The target is the IIA component of a glucose-subfamily PTS system from Bacillota: MFKKLFKKEKSETVYAHATGEFIPLSDVPDPVFNQKMMGEGIAIKPTNGTIVAPISGEIIQLADTLHAFGIRSELGQEILVHIGLETVALKGEGFKALAAMGDKVEKGDGIIQVDLAYIEEHAASTIVPMVVTNSADGKFEFEWKEVTETIAGKTEVFTTSSKS

The starting design is a 79-residue minibinder: SVLTRAKVNVLKLVYKGNKNLEEQLKEAFKKARKETKDKDTIELLDKMEKQVLEAYKKGAGKGLYIKFRRKVVKIMIMN

The two are predicted to dock like this:
């Protein structure tokens, strides 16, 4: 017990990437997400089109069609946010970049602006999964928060501890 | 959709890591292309196949299999 306390275990908090309704990953209507083939995570059905950085870090991926981005956190989580389902087919229509590849961002910074009405009309879903793609590496422990509604950049959705 | 089914099939192959993985990956993409006539979907499948096979050549063929699997997951998310 006391030896763990003296090791100074590192942790960080991941915040909601969108304002909207919390969706458990298992309820996402897409088998690559709902079977956790992409990693552990959550989803949000957004009510606001501003998708934000869920944690301070560096943008390490930004899709050419602007429907997905990735951030590396201080603890080394690689967090990928996929905006809507089957949205690569929209070829960037309805998406606007607010940040660029390689940017260092703060939690709550806008990353992608989305026309939700357009996505709802032309894509399979507006649901926005967020996954830790390296969650199975054995480096991390997750504490999932119980949430129903979220506010982008403000609602805590999970905490991550390093297992170093 | 054809794209989503292709992603599932490719990821299952990658997680199993069978001996003939490169040929199985090529066959999975070939099968997916036969399931559609949509030019945009075919273009995406071709792009995904190129990215996956390049990742295979750099990683799995040289014993860096964990890096290869991580890269395939990212390719599937980014497409």
């Amino acid at each position: 017990m006391f030896k763990k306390l003296f090791k100074k275990e590192k942790s960080e908090t991941v915040y909601a990437h969108a304002t909207g309704e919390f969706i458990p990953l298992s309820d996402v209507p897409d088998p690559v997400f709902n079977q956790k083939m992409m990693g552990e995570g959550i989803a949000i059905k957004p009510t606001n089109g501003t998708i934000v950085a869920p944690i301070s870090g560096e943008i390490i991926q930004l899709a050419d069609t602007l429907h997905a981005f990735g951030i590396r956190s201080e603890l080394g989580q690689e967090i990928l946010v996929h905006i809507g389902l089957e949205t690569v087919a929209l070829k960037g229509e309805g998406f606007k970049a607010l940040a660029a590849m390689g940017d260092k961002v703060e939690k709550g910074d806008g990353i992608i602006q989305v026309d939700l009405a357009y996505i709802e009309e032309h894509a399979a879903s507006t649901i926005v999964p967020m996954v830790v793609t390296n969650s199975a590496d054995g480096k991390f422990e997750f504490e999932w928060k119980e949430v129903t509604e979220t506010i982008a950049g403000k609602t805590e959705v999970f905490t991550t501890s390093s297992k170093s | 959709s054809v794209l989503t089914r292709a992603k599932v099939n490719v990821l299952k192959l990658v997680y199993k890591g069978n001996k003939n993985l490169e040929e199985q990956l090529k066959e999975a993409f070939k099968k997916a292309r036969k399931e559609t006539k949509d030019k945009d979907t075919i273009e995406l499948l071709d792009k995904m196949e190129k990215q996956v096979l390049e990742a295979y050549k750099k990683g799995a063929g040289k014993g860096l299999y964990i890096k290869f699997r991580r890269k395939v997951v990212k390719i599937m998310i980014m497409n």

The site centers on target M37 and M38, loop residues met by binder helices 1 and 4. Helix 1 also reaches target P31, V32 and E86, helix 3 lies against V88 and K91, and helix 4 covers strand residues including Q61, L80 and H82. All structures and outcomes here are computed predictions, with no binding measured experimentally. Each variant is compared with the parent, the best design so far.

Q: What does I77T do in binder helix 4?

A: It ranks far worse. Isoleucine rests on target M38, L80 and H82, whereas the threonine variant cannot be placed reliably. A smaller, more polar side chain probably serves this largely nonpolar patch poorly.

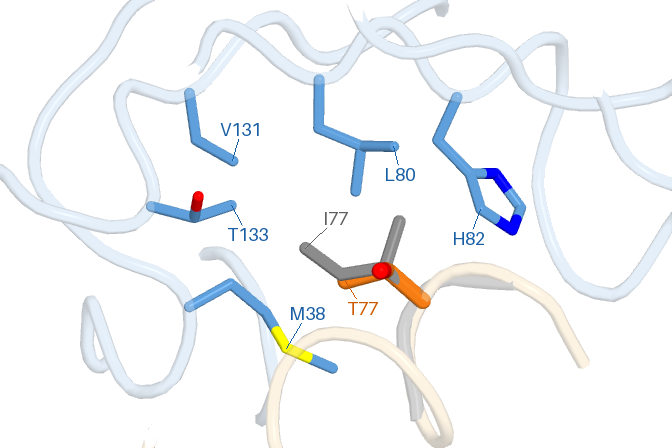
I77T near target M38, L80 and H82, with the old side chain gray, the new one orange and target residues blue. The close-ups each come from a single predicted structure, whose polar contacts are dashed; a bond that most other predictions lack is treated as absent in the text.

Q: How does L11V fare in helix 1?

A: The modelled interaction gets much weaker. Leucine touches target M37 and M38, but valine yields no dependable binding geometry. It may be too short, or branch too near the backbone.

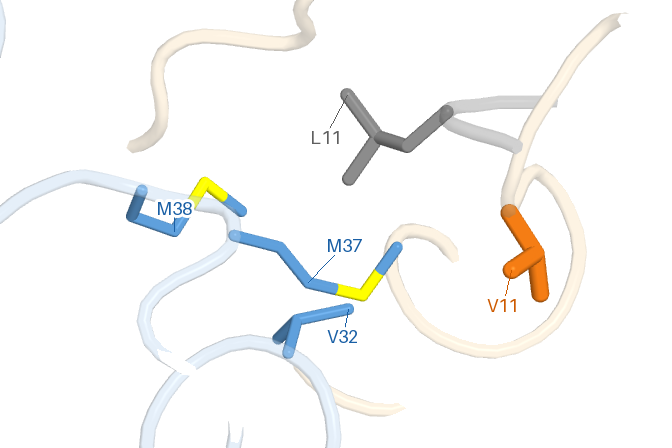
L11V overlaid on the parent's pose, with target V32, M37 and M38.

Q: What about L11F?

A: This is a far poorer predicted binder, and its position on the target is uncertain. A rigid ring may not fit where leucine meets the target methionines.

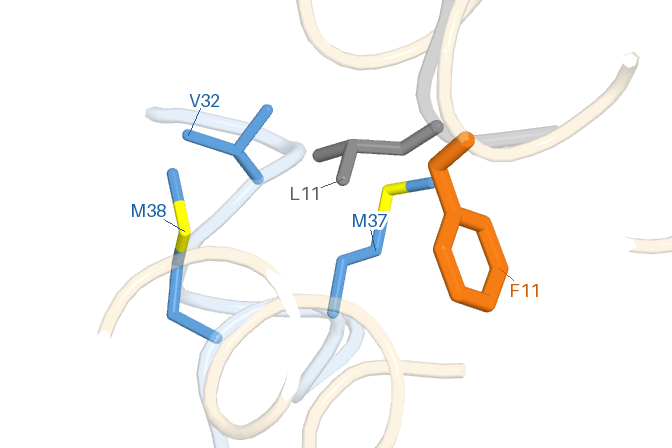
L11F overlaid on the parent's pose, beside target V32, M37 and M38.

Q: What follows from D40Y in helix 3?

A: It is predicted to boost binding and becomes the parent. Aspartate forms a salt bridge with target K91. Tyrosine gives that up but still touches K91, adds contact with A89 and hydrogen-bonds to the V88 backbone. A broad ring with a polar tip apparently outweighs the charge pair.

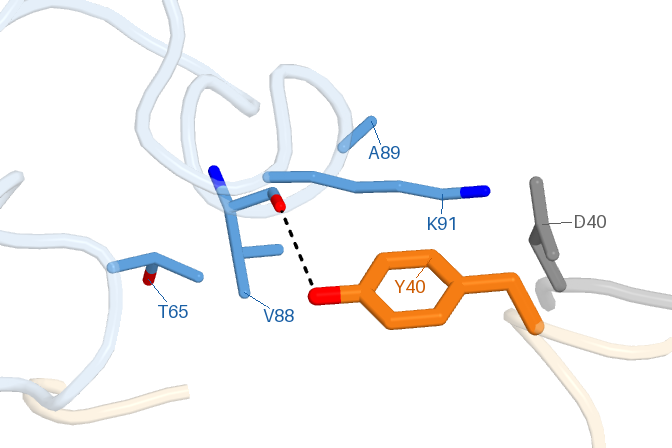
D40Y with target V88, A89 and K91.

Q: How does L11I compare?

A: It ranks far worse, with no reliable placement to replace leucine's fit against target M37 and M38. The two side chains are equal in size and both nonpolar, so isoleucine's branch near the backbone is a likely cause.

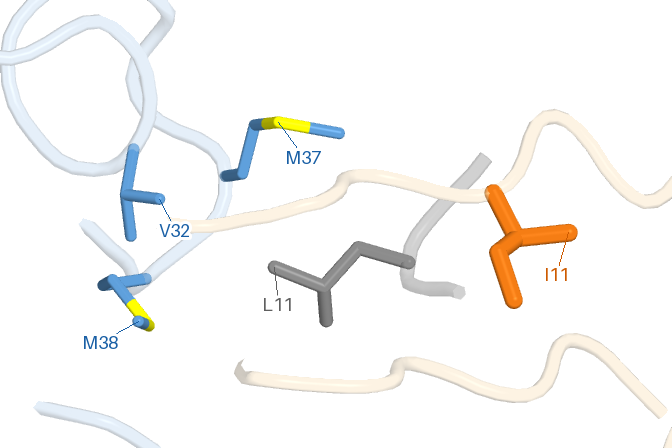
L11I overlaid on the parent's pose, near target V32, M37 and M38.

Q: What happens with I77K?

A: The substitution is computed to be highly unfavorable, and the docking becomes uncertain. Lysine would bring a charge to where isoleucine covers target M38, L80 and H82. Together with threonine, this suggests a need for nonpolar bulk.

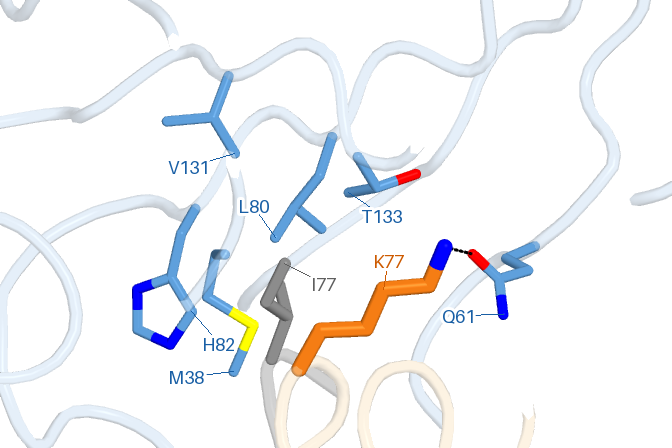
I77K with target M38, L80 and H82.

Q: What is the effect of V73R in helix 4?

A: The modelled interaction gets stronger, and this variant is the new parent. Valine touches target M38 and T133. Arginine keeps M38, reaches M37 and hydrogen-bonds to the T133 backbone. Its long stem plausibly suits the methionines while its tip finds a polar partner.

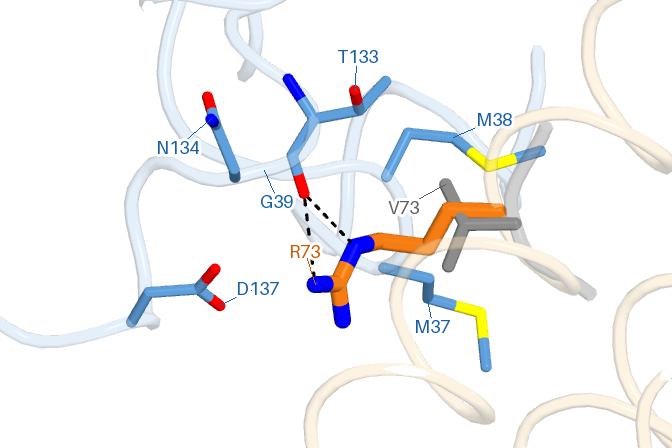
V73R with target M37, M38 and T133.

Q: And R73H?

A: It ranks far worse. Histidine keeps target M38 and hydrogen-bonds to the M37 backbone, but loses arginine's bond to T133, perhaps for lack of reach. Elsewhere, binder L11 gains target V32, and binder M78 trades target L62 for F69.

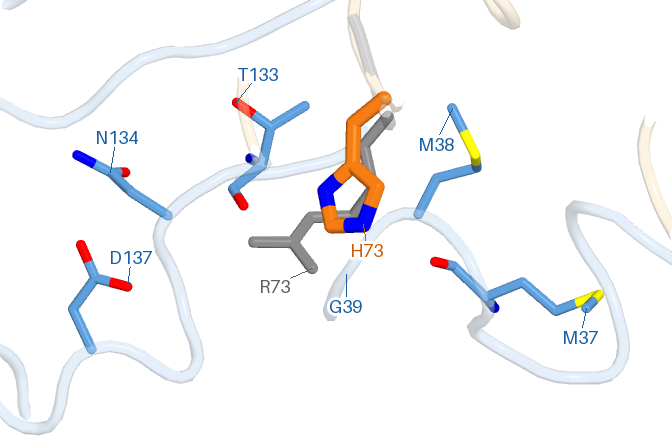
R73H with target M37, M38 and T133.

Q: What does K7E do in helix 1?

A: It is predicted to diminish binding greatly. Lysine lies against target V32, which glutamate only grazes. Binder L11 loses target M38 and binder K74 loses target L80, although binder I77 gains target F33. The charge reversal may unsettle the wider interface.

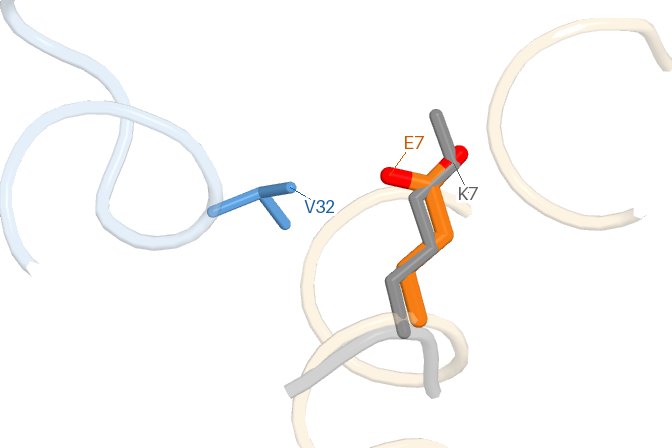
K7E with target V32.

Q: How does L11Q perform?

A: The ranking is essentially unchanged, so the parent stays. Glutamine holds target M37 but not M38. Binder V8 shifts from target M37 to V32, and binder I77 gains target V131. Evidently a polar residue can serve here, perhaps because glutamine is neutral, moderate in size and unbranched near the backbone.

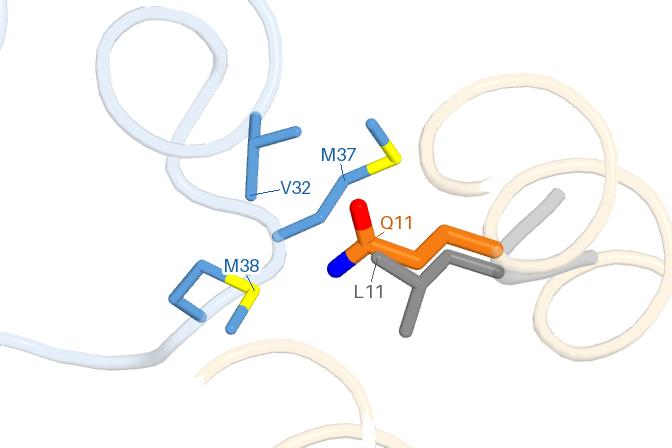
L11Q with target V32, M37 and M38.

Q: What comes of V8M in helix 1?

A: It is computed to be about neutral and is not kept. Methionine retains valine's contacts with target P31 and M37 and adds V32, but the extra reach brings no clear benefit.

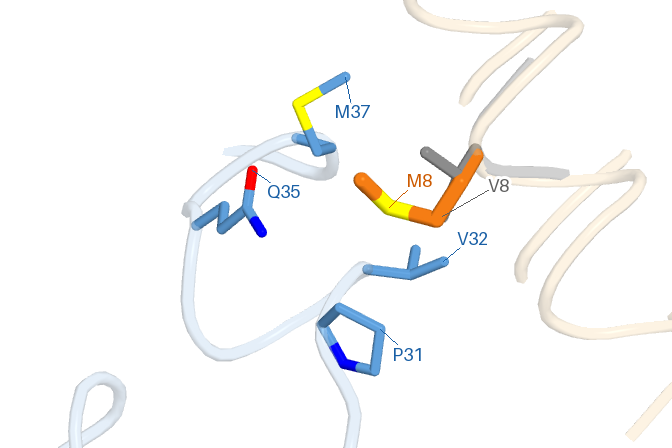
V8M with target P31, V32 and M37.

Q: What about R73E?

A: This is a much poorer predicted binder. Glutamate touches only target M38, losing M37 and the T133 hydrogen bond. It cannot donate to a backbone carbonyl as arginine can, and nearby target D137 may repel it.

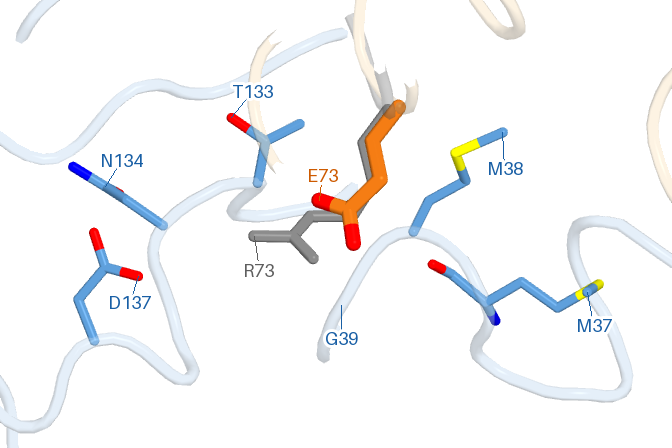
R73E with target M37, M38, T133 and D137.

Q: How does L11E turn out?

A: It ranks worse. Glutamate keeps target M37 but loses M38. Binder Y15 also loses its packing and backbone hydrogen bond with M37, while binder R73 gains a bond to that backbone. Since similarly shaped glutamine is tolerated, the charge is the likely cost.

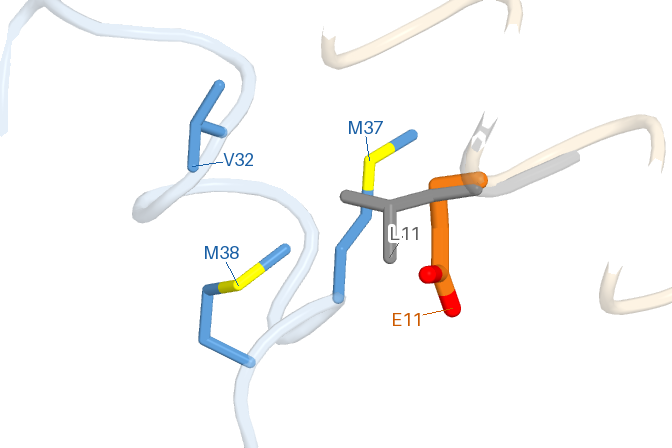
L11E with target V32, M37 and M38.

Q: What does T4Y change in helix 1?

A: The modelled interaction weakens sharply. Threonine touches target P31 and hydrogen-bonds to E86; tyrosine instead leans on D30 and E86 without that bond. Binder K7 loses target V32 and binder V8 loses target M37, suggesting that the ring displaces the helix.

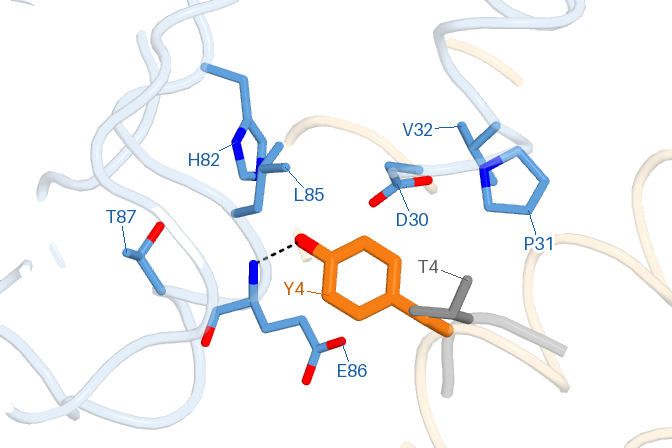
T4Y with target D30, P31 and E86.

Q: How does R70N fare in helix 4?

A: It is computed to be favorable and becomes the parent. Arginine forms salt bridges with target E78 and D137 but sits near the like-charged target K139. Asparagine keeps the contact with target N134 and hydrogen-bonds to D137, presumably relieving the repulsion. Binder K47 gains a salt bridge with target D64 and binder R73 packs against target T133, while binder S1 loses its bond to target E86. These shifts may also contribute.

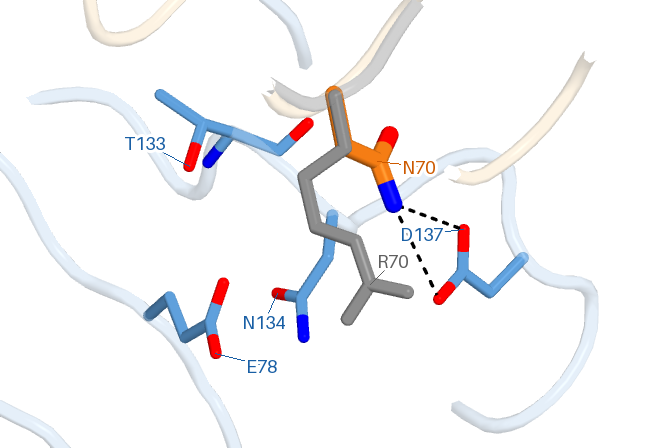
R70N with target E78, N134 and D137.

Q: What is the result of L11K?

A: It ranks far worse, and the model finds no convincing arrangement. Replacing leucine with a long, charged side chain probably suits target M37 and M38 badly.

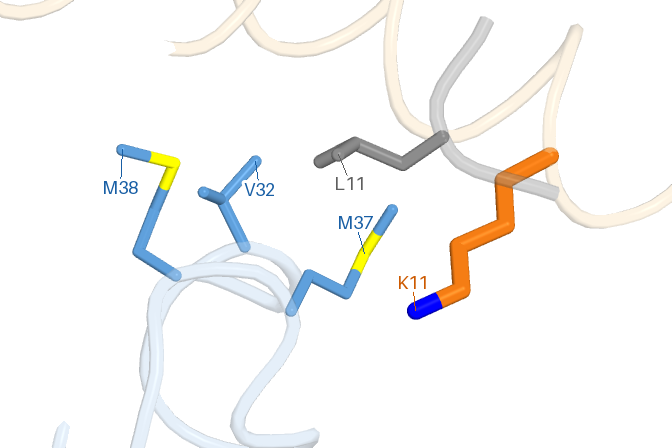
L11K overlaid on the parent's pose, with target V32, M37 and M38.

Q: And T4I?

A: Predicted binding stays about level, and the parent is retained. Isoleucine touches target P31 and E86 without threonine's hydrogen bond. A compact side chain branched near the backbone seems to matter more than that bond.

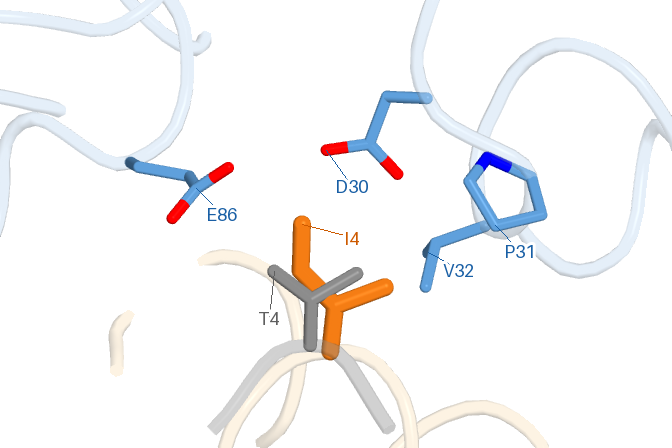
T4I with target P31 and E86.

The best design carries D40Y, V73R and R70N. It ranks far better than the start, and its interface is predicted with confidence: SVLTRAKVNVLKLVYKGNKNLEEQLKEAFKKARKETKDKYTIELLDKMEKQVLEAYKKGAGKGLYIKFRNKVRKIMIMN

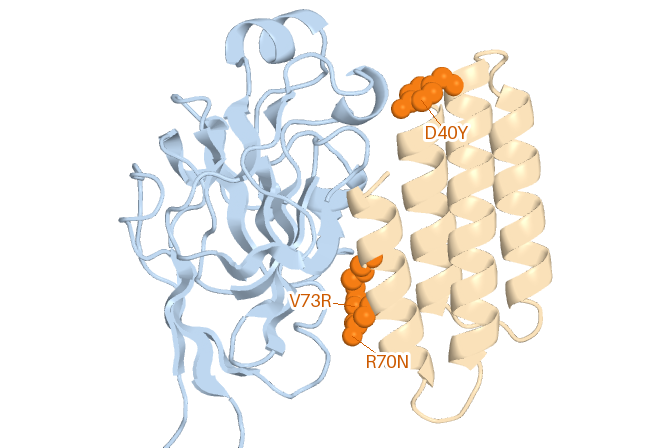
The final complex, with the target pale blue, the binder pale orange and side chains that differ from the start as orange spheres.

The predictions favor a binder that closely surrounds target M37 and M38. Binder position 77 does best with isoleucine against target M38, L80 and H82, rather than threonine or lysine. Position 11 accepts leucine or glutamine, while charge, an aromatic ring or branching near the backbone fares poorly. Position 73 favors arginine, which spans the methionine loop and the target T133 backbone, over valine, histidine or glutamate. Binder Y15, K74, M76 and M78 also support the modelled interface, but are not varied.

Around this center, the predictions favor tyrosine at binder position 40, bonding to the target V88 backbone, and neutral asparagine at 70, beside target D137. Both replace salt bridges, so charge pairs need not be preserved for their own sake. Along helix 1, they favor compact threonine or isoleucine over tyrosine at position 4, lysine over glutamate at 7, and either valine or methionine at 8.